# Side-chain edits in a minibinder against biotin carboxyl carrier protein

The target is the biotin carboxyl carrier protein of acetyl-CoA carboxylase from Peptococcus.

Target sequence: MTIDEIERLLRAFDHSGVTGLTVKTADGTVKMTKATPPSRVLAADGAGEVPVCEQVTTAGPDVLDLVQAPLAGTYYAAPSETAEPFVQVGDRVEVGQTIAVIEAMKVMNEVPSTVSGQVVAILPENGSVIGYHETILQVDTHV

Starting binder sequence: GYILDIDTEFYVPEMPEPLRMRARARGDVTEVIVEFMEYARRMADMLGAKYVDINVTVRPDHHN

Every structure and outcome here reflects how a predictive model sees the interface, and none is a laboratory measurement.

## The binder's helix and second strand

The first round changes Leu47 to Phe in the binder's helix. The variant is predicted to bind better and becomes the working design. Leucine touches only the target's Thr114, whereas phenylalanine also reaches Pro70. Aromatic rings sit well against proline, and this one plausibly bridges the two target loops.

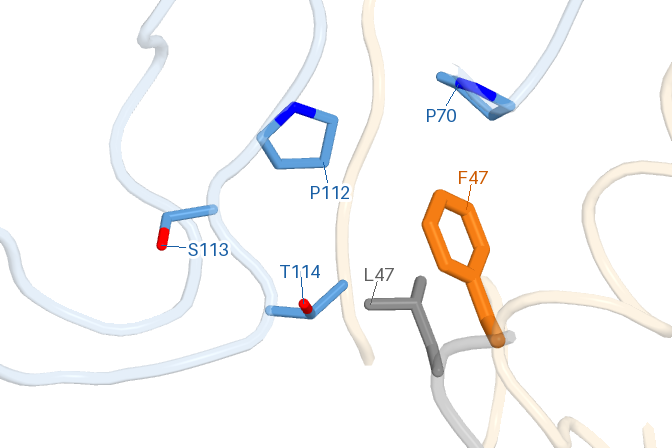
Leu47 to Phe near the target's Pro70 and Thr114, with the old side chain gray, the new one orange and target residues blue. Throughout, dashed lines are the polar contacts of just the one model drawn; the text counts only contacts that most of the models share.

The next round combines Thr30 to Val and Arg41 to Asp, both in the helix. The pair is a predicted winner for binding, and both edits are carried forward. Valine keeps threonine's contacts with Arg8 and Leu9 in the target's helix and adds Glu5. Where arginine rests against the target's Gly17, aspartate also meets Ser16 and hydrogen-bonds to the backbone of Gly17 and Val18. A short carboxylate is well suited to backbone amides, but this round cannot divide the credit.

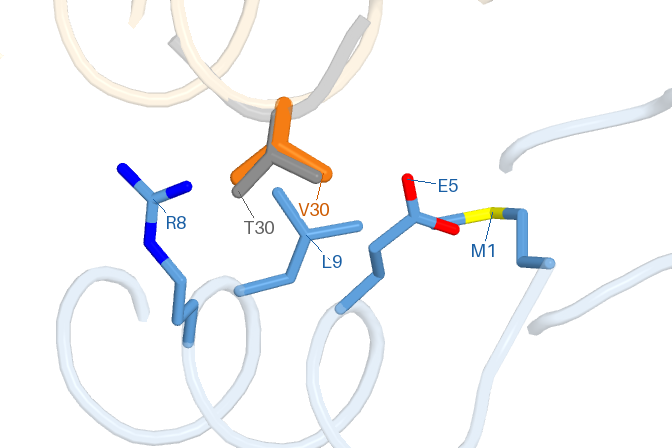
Thr30 to Val beside the target's Glu5, Arg8 and Leu9.

With Met43 to Leu, further along the helix, the binder likely ranks far below the working design. Both side chains touch the target's Pro70, but the binder's second strand loses contacts with the target's Asn109 and Pro112. Branched leucine may fit less easily than flexible methionine and so displace its neighbours.

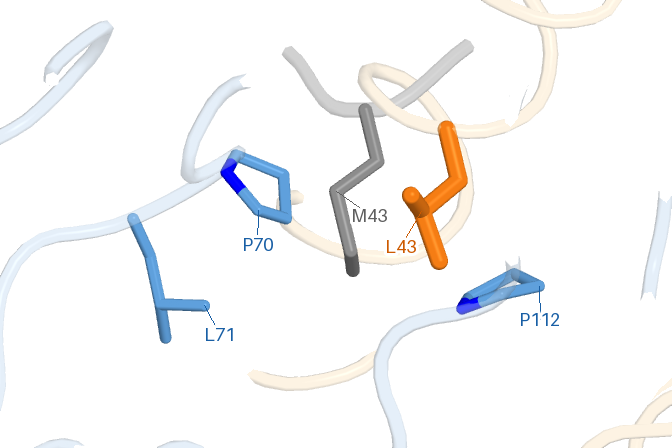
Met43 to Leu near the target's Pro70, Leu71 and Pro112.

Changing Met21 to Val in that second strand leaves the predicted affinity about the same, and methionine stays. Valine retains the target's Pro112 but no longer reaches Asn109, while the binder's Tyr39 gains the target's Val107. A smaller hydrophobic residue appears sufficient here.

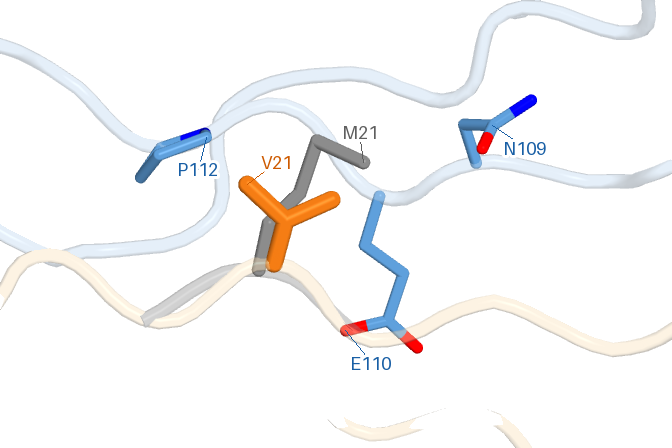
Met21 to Val beside the target's Asn109, Glu110 and Pro112.

Introduced together into the helix, Glu35 to Met and Phe36 to Lys severely impair predicted binding. The original residues lie against the target's Met105 and Val107, respectively, and the variant cannot be placed reliably on the target. Putting a charge where an aromatic ring covers valine is a plausible cause, although neither edit is tested alone.

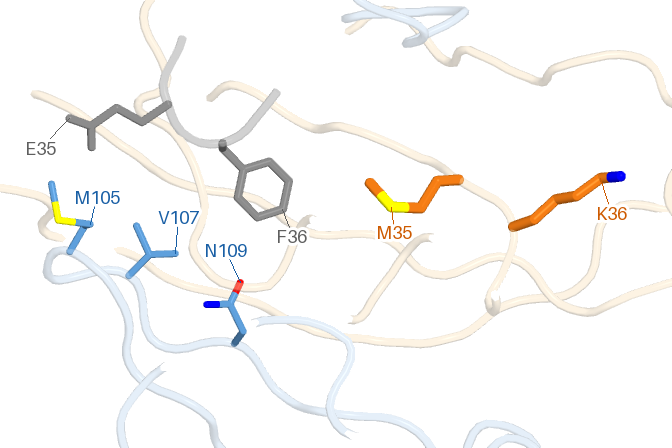
Phe36 to Lys and Glu35 to Met, laid onto the earlier pose, near the target's Met105, Val107 and Asn109.

The Ala25 to Lys variant, edited in the second strand, is predicted to bind far worse and is dropped. Alanine sits against the target's Val107. With lysine the binder shifts position, and the new side chain only grazes the target's Val95 and Thr114. The original site probably has no room for a long, charged residue.

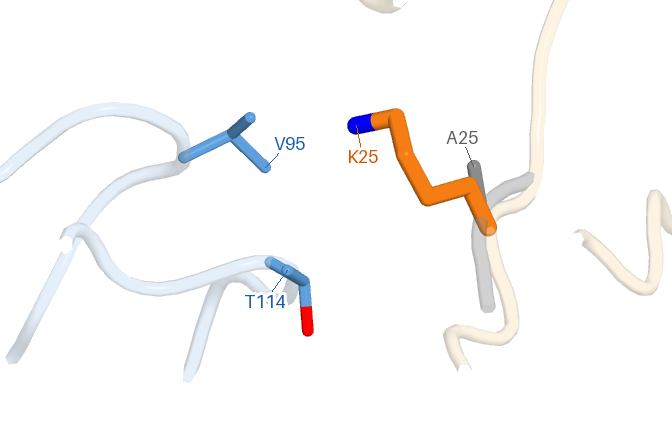
Ala25 to Lys, with the old binder laid onto the new pose, near the target's Val95 and Thr114.

## The binder's helix against the target's helix and loops

The following round pairs Val30 to Ser with Asp41 to Arg. The combination counts as a predicted loser for binding and is set aside. Serine still touches the target's Glu5 and Leu9 and forms a hydrogen bond to Arg8. Arginine touches the target's Gly17 but lacks aspartate's backbone hydrogen bonds and its contact with Ser16.

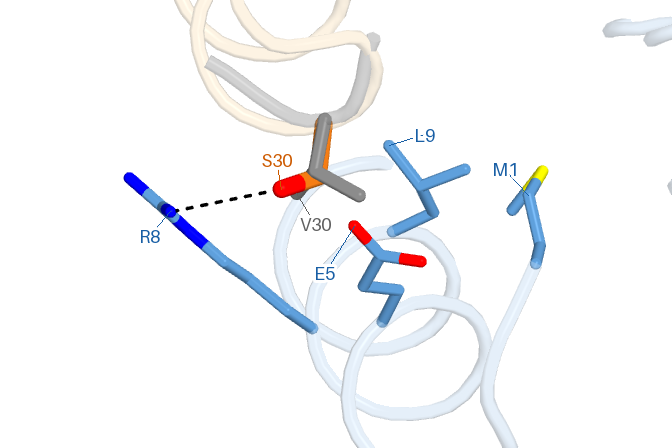
Val30 to Ser near the target's Glu5, Arg8 and Leu9.

With Val30 to Ser alone, the binder likely ranks alongside the working design, which keeps valine. Serine gives up the target's Leu9 but hydrogen-bonds to Arg8, perhaps an even exchange. This points to Arg41 as the main liability in the previous round, and suggests that Asp41 supplies much of the earlier paired gain.

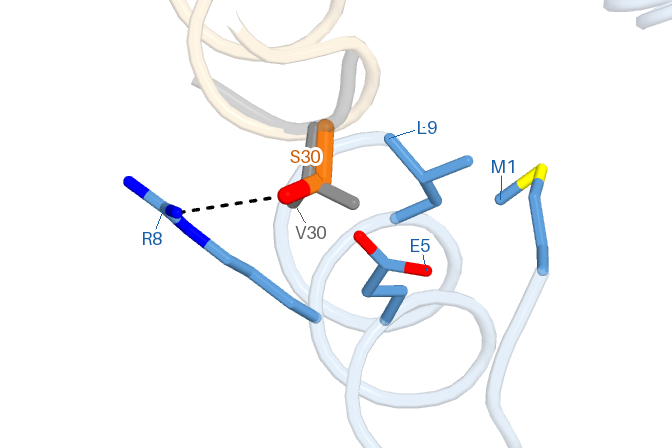
Val30 to Ser as a single edit, beside the target's Glu5, Arg8 and Leu9.

After the helix edit Met46 to Leu, the computed affinity is far lower than that of the working design. Methionine lies among the target's Gln68, Ala69, Pro70, Tyr132 and His133. Leucine leaves all of these and meets Thr114 instead. Although both residues are hydrophobic, this site seems to need methionine's reach and flexibility.

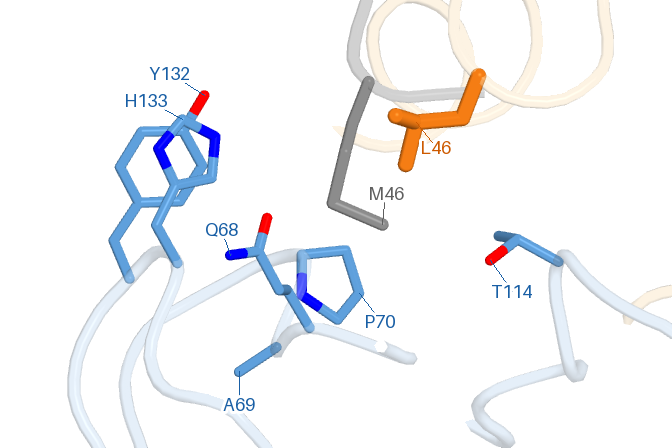
Met46 to Leu among the target's Gln68, Ala69, Pro70, Thr114, Tyr132 and His133.

Asp41 to Ala greatly weakens predicted binding. Alanine still touches the target's Gly17, but the Ser16 contact and the hydrogen bonds to the loop backbone disappear. Since neither long, positive arginine nor small, nonpolar alanine substitutes for aspartate, the loop appears to favor a compact hydrogen-bond acceptor.

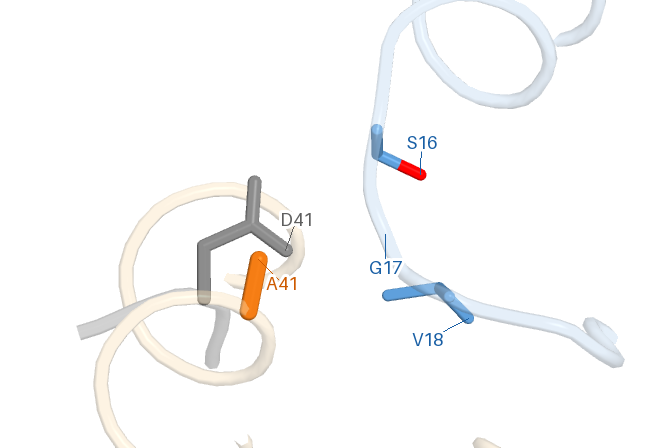
Asp41 to Ala beside the target's Ser16, Gly17 and Val18.

The Met43 to His variant is also discarded, with far poorer predicted binding. Histidine keeps the target's Pro70, but the binder's Arg42 loses a backbone hydrogen bond to the target's Tyr132, and contacts along the second strand recede. Leucine and histidine both reach Pro70 and both fare badly, so methionine's slender shape may matter more than the contact itself.

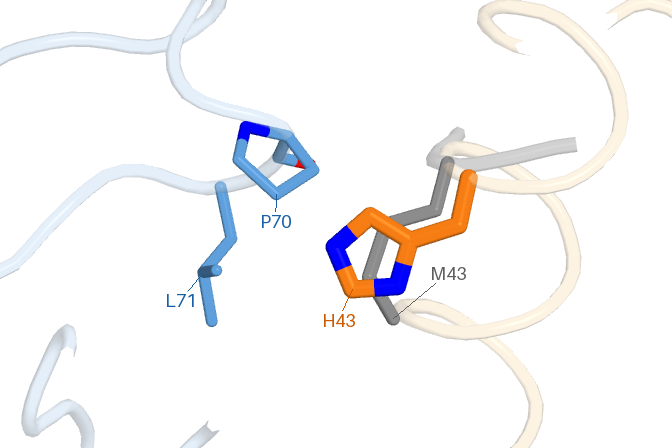
Met43 to His near the target's Pro70 and Leu71.

## The binder's third strand and the ends of its helix

Val58 to Asp, in the third strand, is a heavy loser for predicted binding. Aspartate preserves valine's backbone pairing with the target's Lys24 and its contact with Thr25, so the local contacts do not explain the loss. Aspartate generally suits strands less well than valine, which may account for distant changes such as the binder's Phe36 leaving the target's Val107.

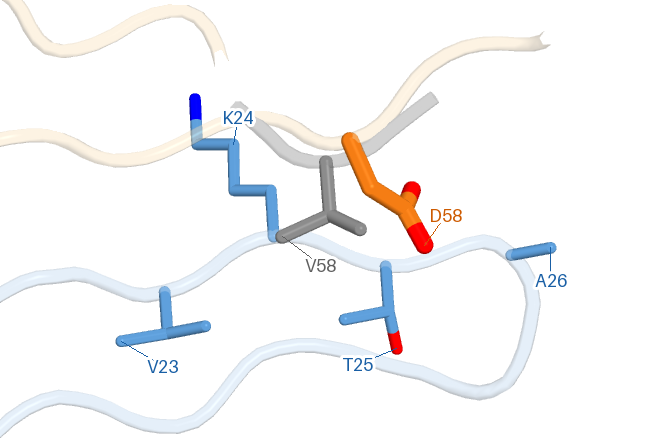
Val58 to Asp along the target's Val23, Lys24, Thr25 and Ala26.

With Val30 to Thr and Phe47 to Leu, both returns to the starting residues, the binder likely ranks far below the working design. Threonine loses the target's Glu5, leucine loses Pro70, and the salt bridge from the binder's Arg22 to the target's Glu110 disappears. The opening round and the tolerance of Ser30 make the missing aromatic ring the likelier cause, although threonine may contribute.

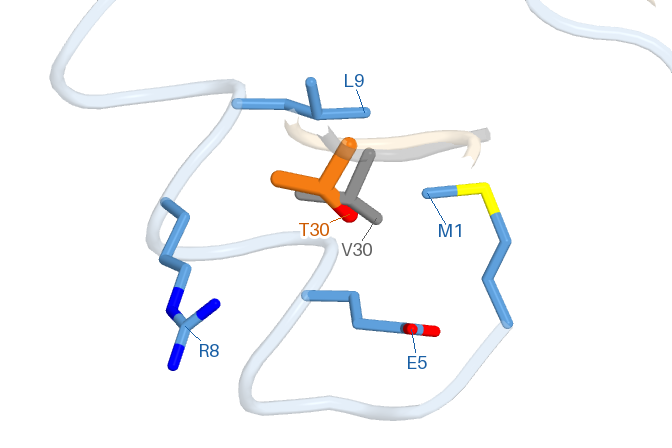
Val30 to Thr beside the target's Glu5, Arg8 and Leu9.

Changing Asp53 to Met in the third strand raises the predicted affinity, and the edit joins the working design. Aspartate hydrogen-bonds to the backbone of the target's Gly20, whereas methionine lies across Thr19 and Gly20. Glycine leaves the strand's surface uncovered, and shielding it with a nonpolar side chain may be worth more than the lost bond.

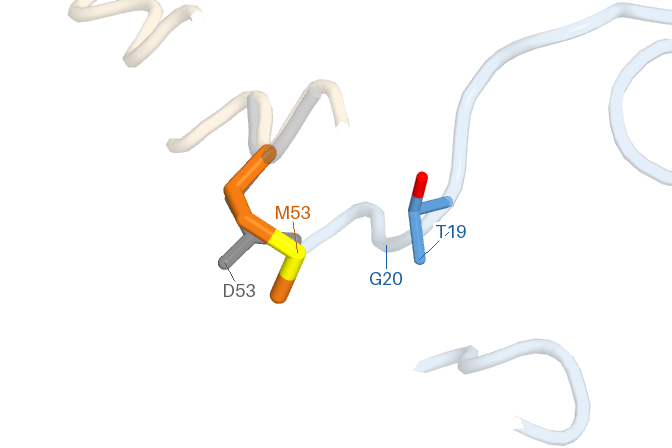
Asp53 to Met beside the target's Thr19 and Gly20.

## The binder's strands, mid-helix and amino terminus

Together, Arg24 to Leu in the second strand and Glu35 to Asp in the helix sharply impair predicted binding. Beforehand, Arg24 pairs through its backbone with the target's Met108, and Glu35 only brushes the target's Met105. Afterwards, no dependable binding arrangement emerges. These contacts do not identify the cause, and the edits cannot be separated.

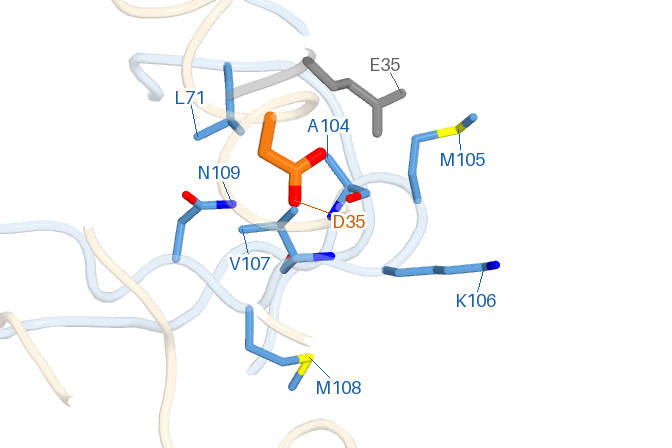
Glu35 to Asp, laid onto the earlier pose, near the target's Ala104, Met105, Lys106 and Val107.

The variant carrying Met21 to Ile and Arg26 to Glu, both in the second strand, is predicted to bind far worse and is dropped. Isoleucine keeps the target's Pro112 and loses Asn109, just as the tolerated valine does. Position 26 makes only glancing contact with the target's Lys106 in either form, and the binder's Phe47 leaves the target's Pro70. The charge reversal may disturb the binder itself, but isoleucine's extra bulk cannot be excluded.

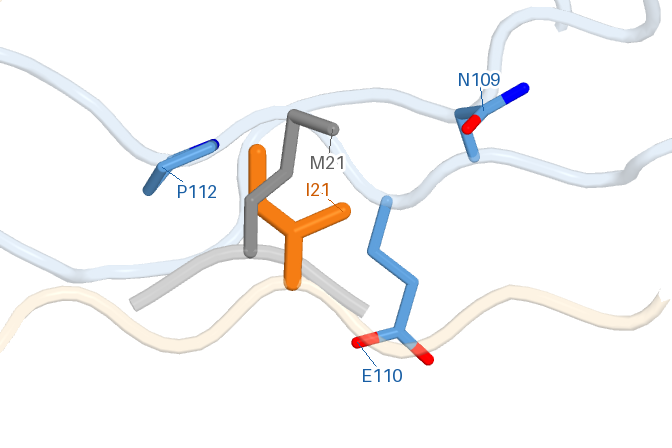
Met21 to Ile beside the target's Asn109, Glu110 and Pro112.

Asn55 to Ser, in the third strand, is neutral for predicted binding, and asparagine stays. Both residues merely skim the target's Thr22, so little is exchanged. The binder's Asp41 loses its hydrogen bond to the target's Val18, which suggests that this particular bond is dispensable.

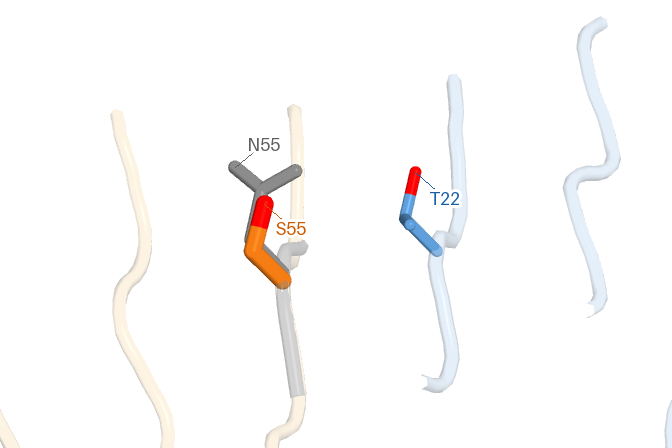
Asn55 to Ser near the target's Thr22.

With Arg20 to Tyr in the second strand, the binder likely ranks far below the working design. Arginine makes faint contact with the target's Gly96 and Pro112, and tyrosine only with Pro112. Elsewhere, the binder's Leu19, Met21 and Phe36 lose the target's Pro112, Asn109 and Val107, respectively. The effect is probably indirect, perhaps through the way the strand sits.

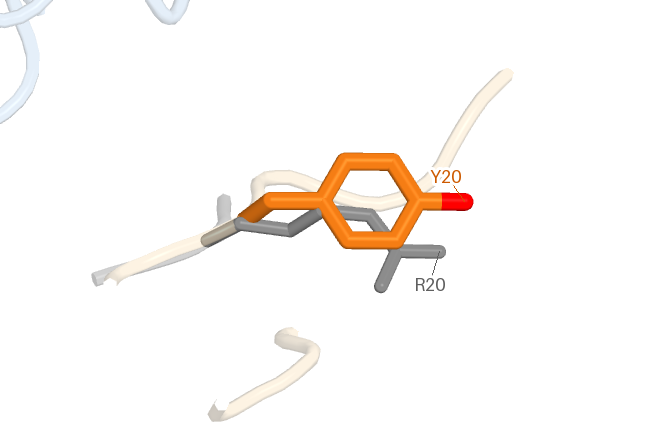
Arg20 to Tyr, with no target residue close enough to be drawn.

After Gly1 to Ser at the binder's amino terminus, the predicted affinity is higher, and the edit is retained. Neither residue makes lasting contact with the target, so the contacts offer no explanation for the gain.

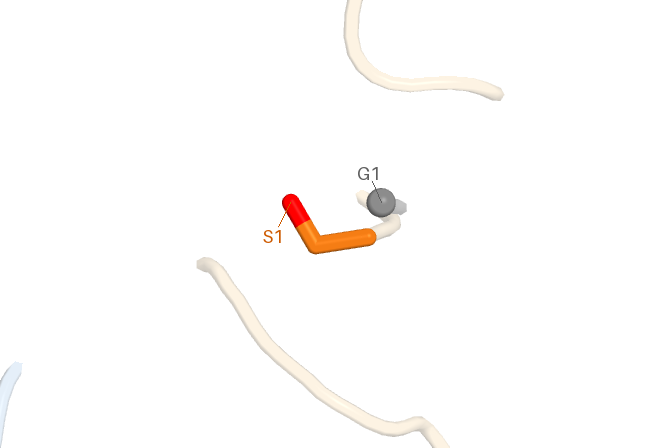
Gly1 to Ser, with no target residue close enough to be drawn.

## What the target wants from a binder

The best design overall carries Gly1 to Ser, Thr30 to Val, Arg41 to Asp, Leu47 to Phe and Asp53 to Met. It is predicted to bind far better than the starting design, and its interface is modelled with confidence.

Final binder sequence: SYILDIDTEFYVPEMPEPLRMRARARGDVVEVIVEFMEYADRMADMFGAKYVMINVTVRPDHHN

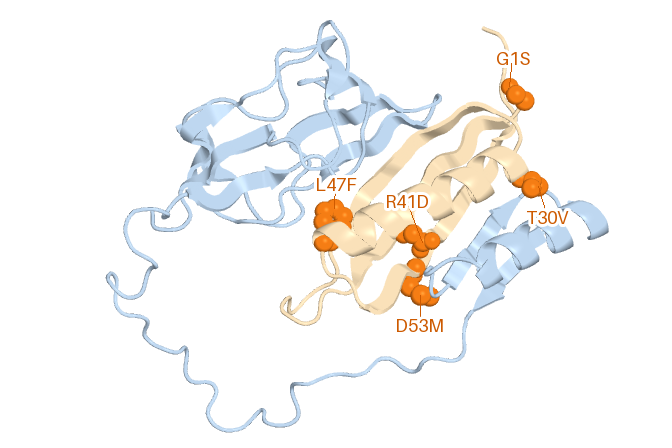
The final complex, with the target pale blue, the binder pale orange and side chains that differ from the start shown as orange spheres.

The predictions favor a binder that pairs with the target's strands at two sites. The binder's Val52, Ile54, Val56 and Val58 follow the target's backbone from Thr19 to Lys24, with methionine preferred to aspartate at binder position 53 and valine to aspartate at 58. The binder's Arg22 and Arg24 pair with the target's Glu110 and Met108, and Arg22 adds a salt bridge. Nearby, the binder's small Ala25 and aromatic Phe36 cover the target's Val107.

Along the binder's helix, the predictions favor aspartate at 41 for the target loop around Gly17, flexible methionines at 43 and 46 around the target's Pro70, and phenylalanine at 47 between Pro70 and Thr114. The binder's Ile33, Val34 and Met37 provide hydrophobic cover for the target's helix, though they are never varied. There is more freedom at binder positions 21 (methionine or valine), 30 (valine or serine) and 55 (asparagine or serine).

The predictions disfavor introducing charge near the target's Val107, removing the binder's carboxylate at 41, and replacing Met43 or Met46 with less flexible side chains. They also argue for caution at lightly engaged binder positions such as Arg20, where an edit can unsettle contacts well beyond its own.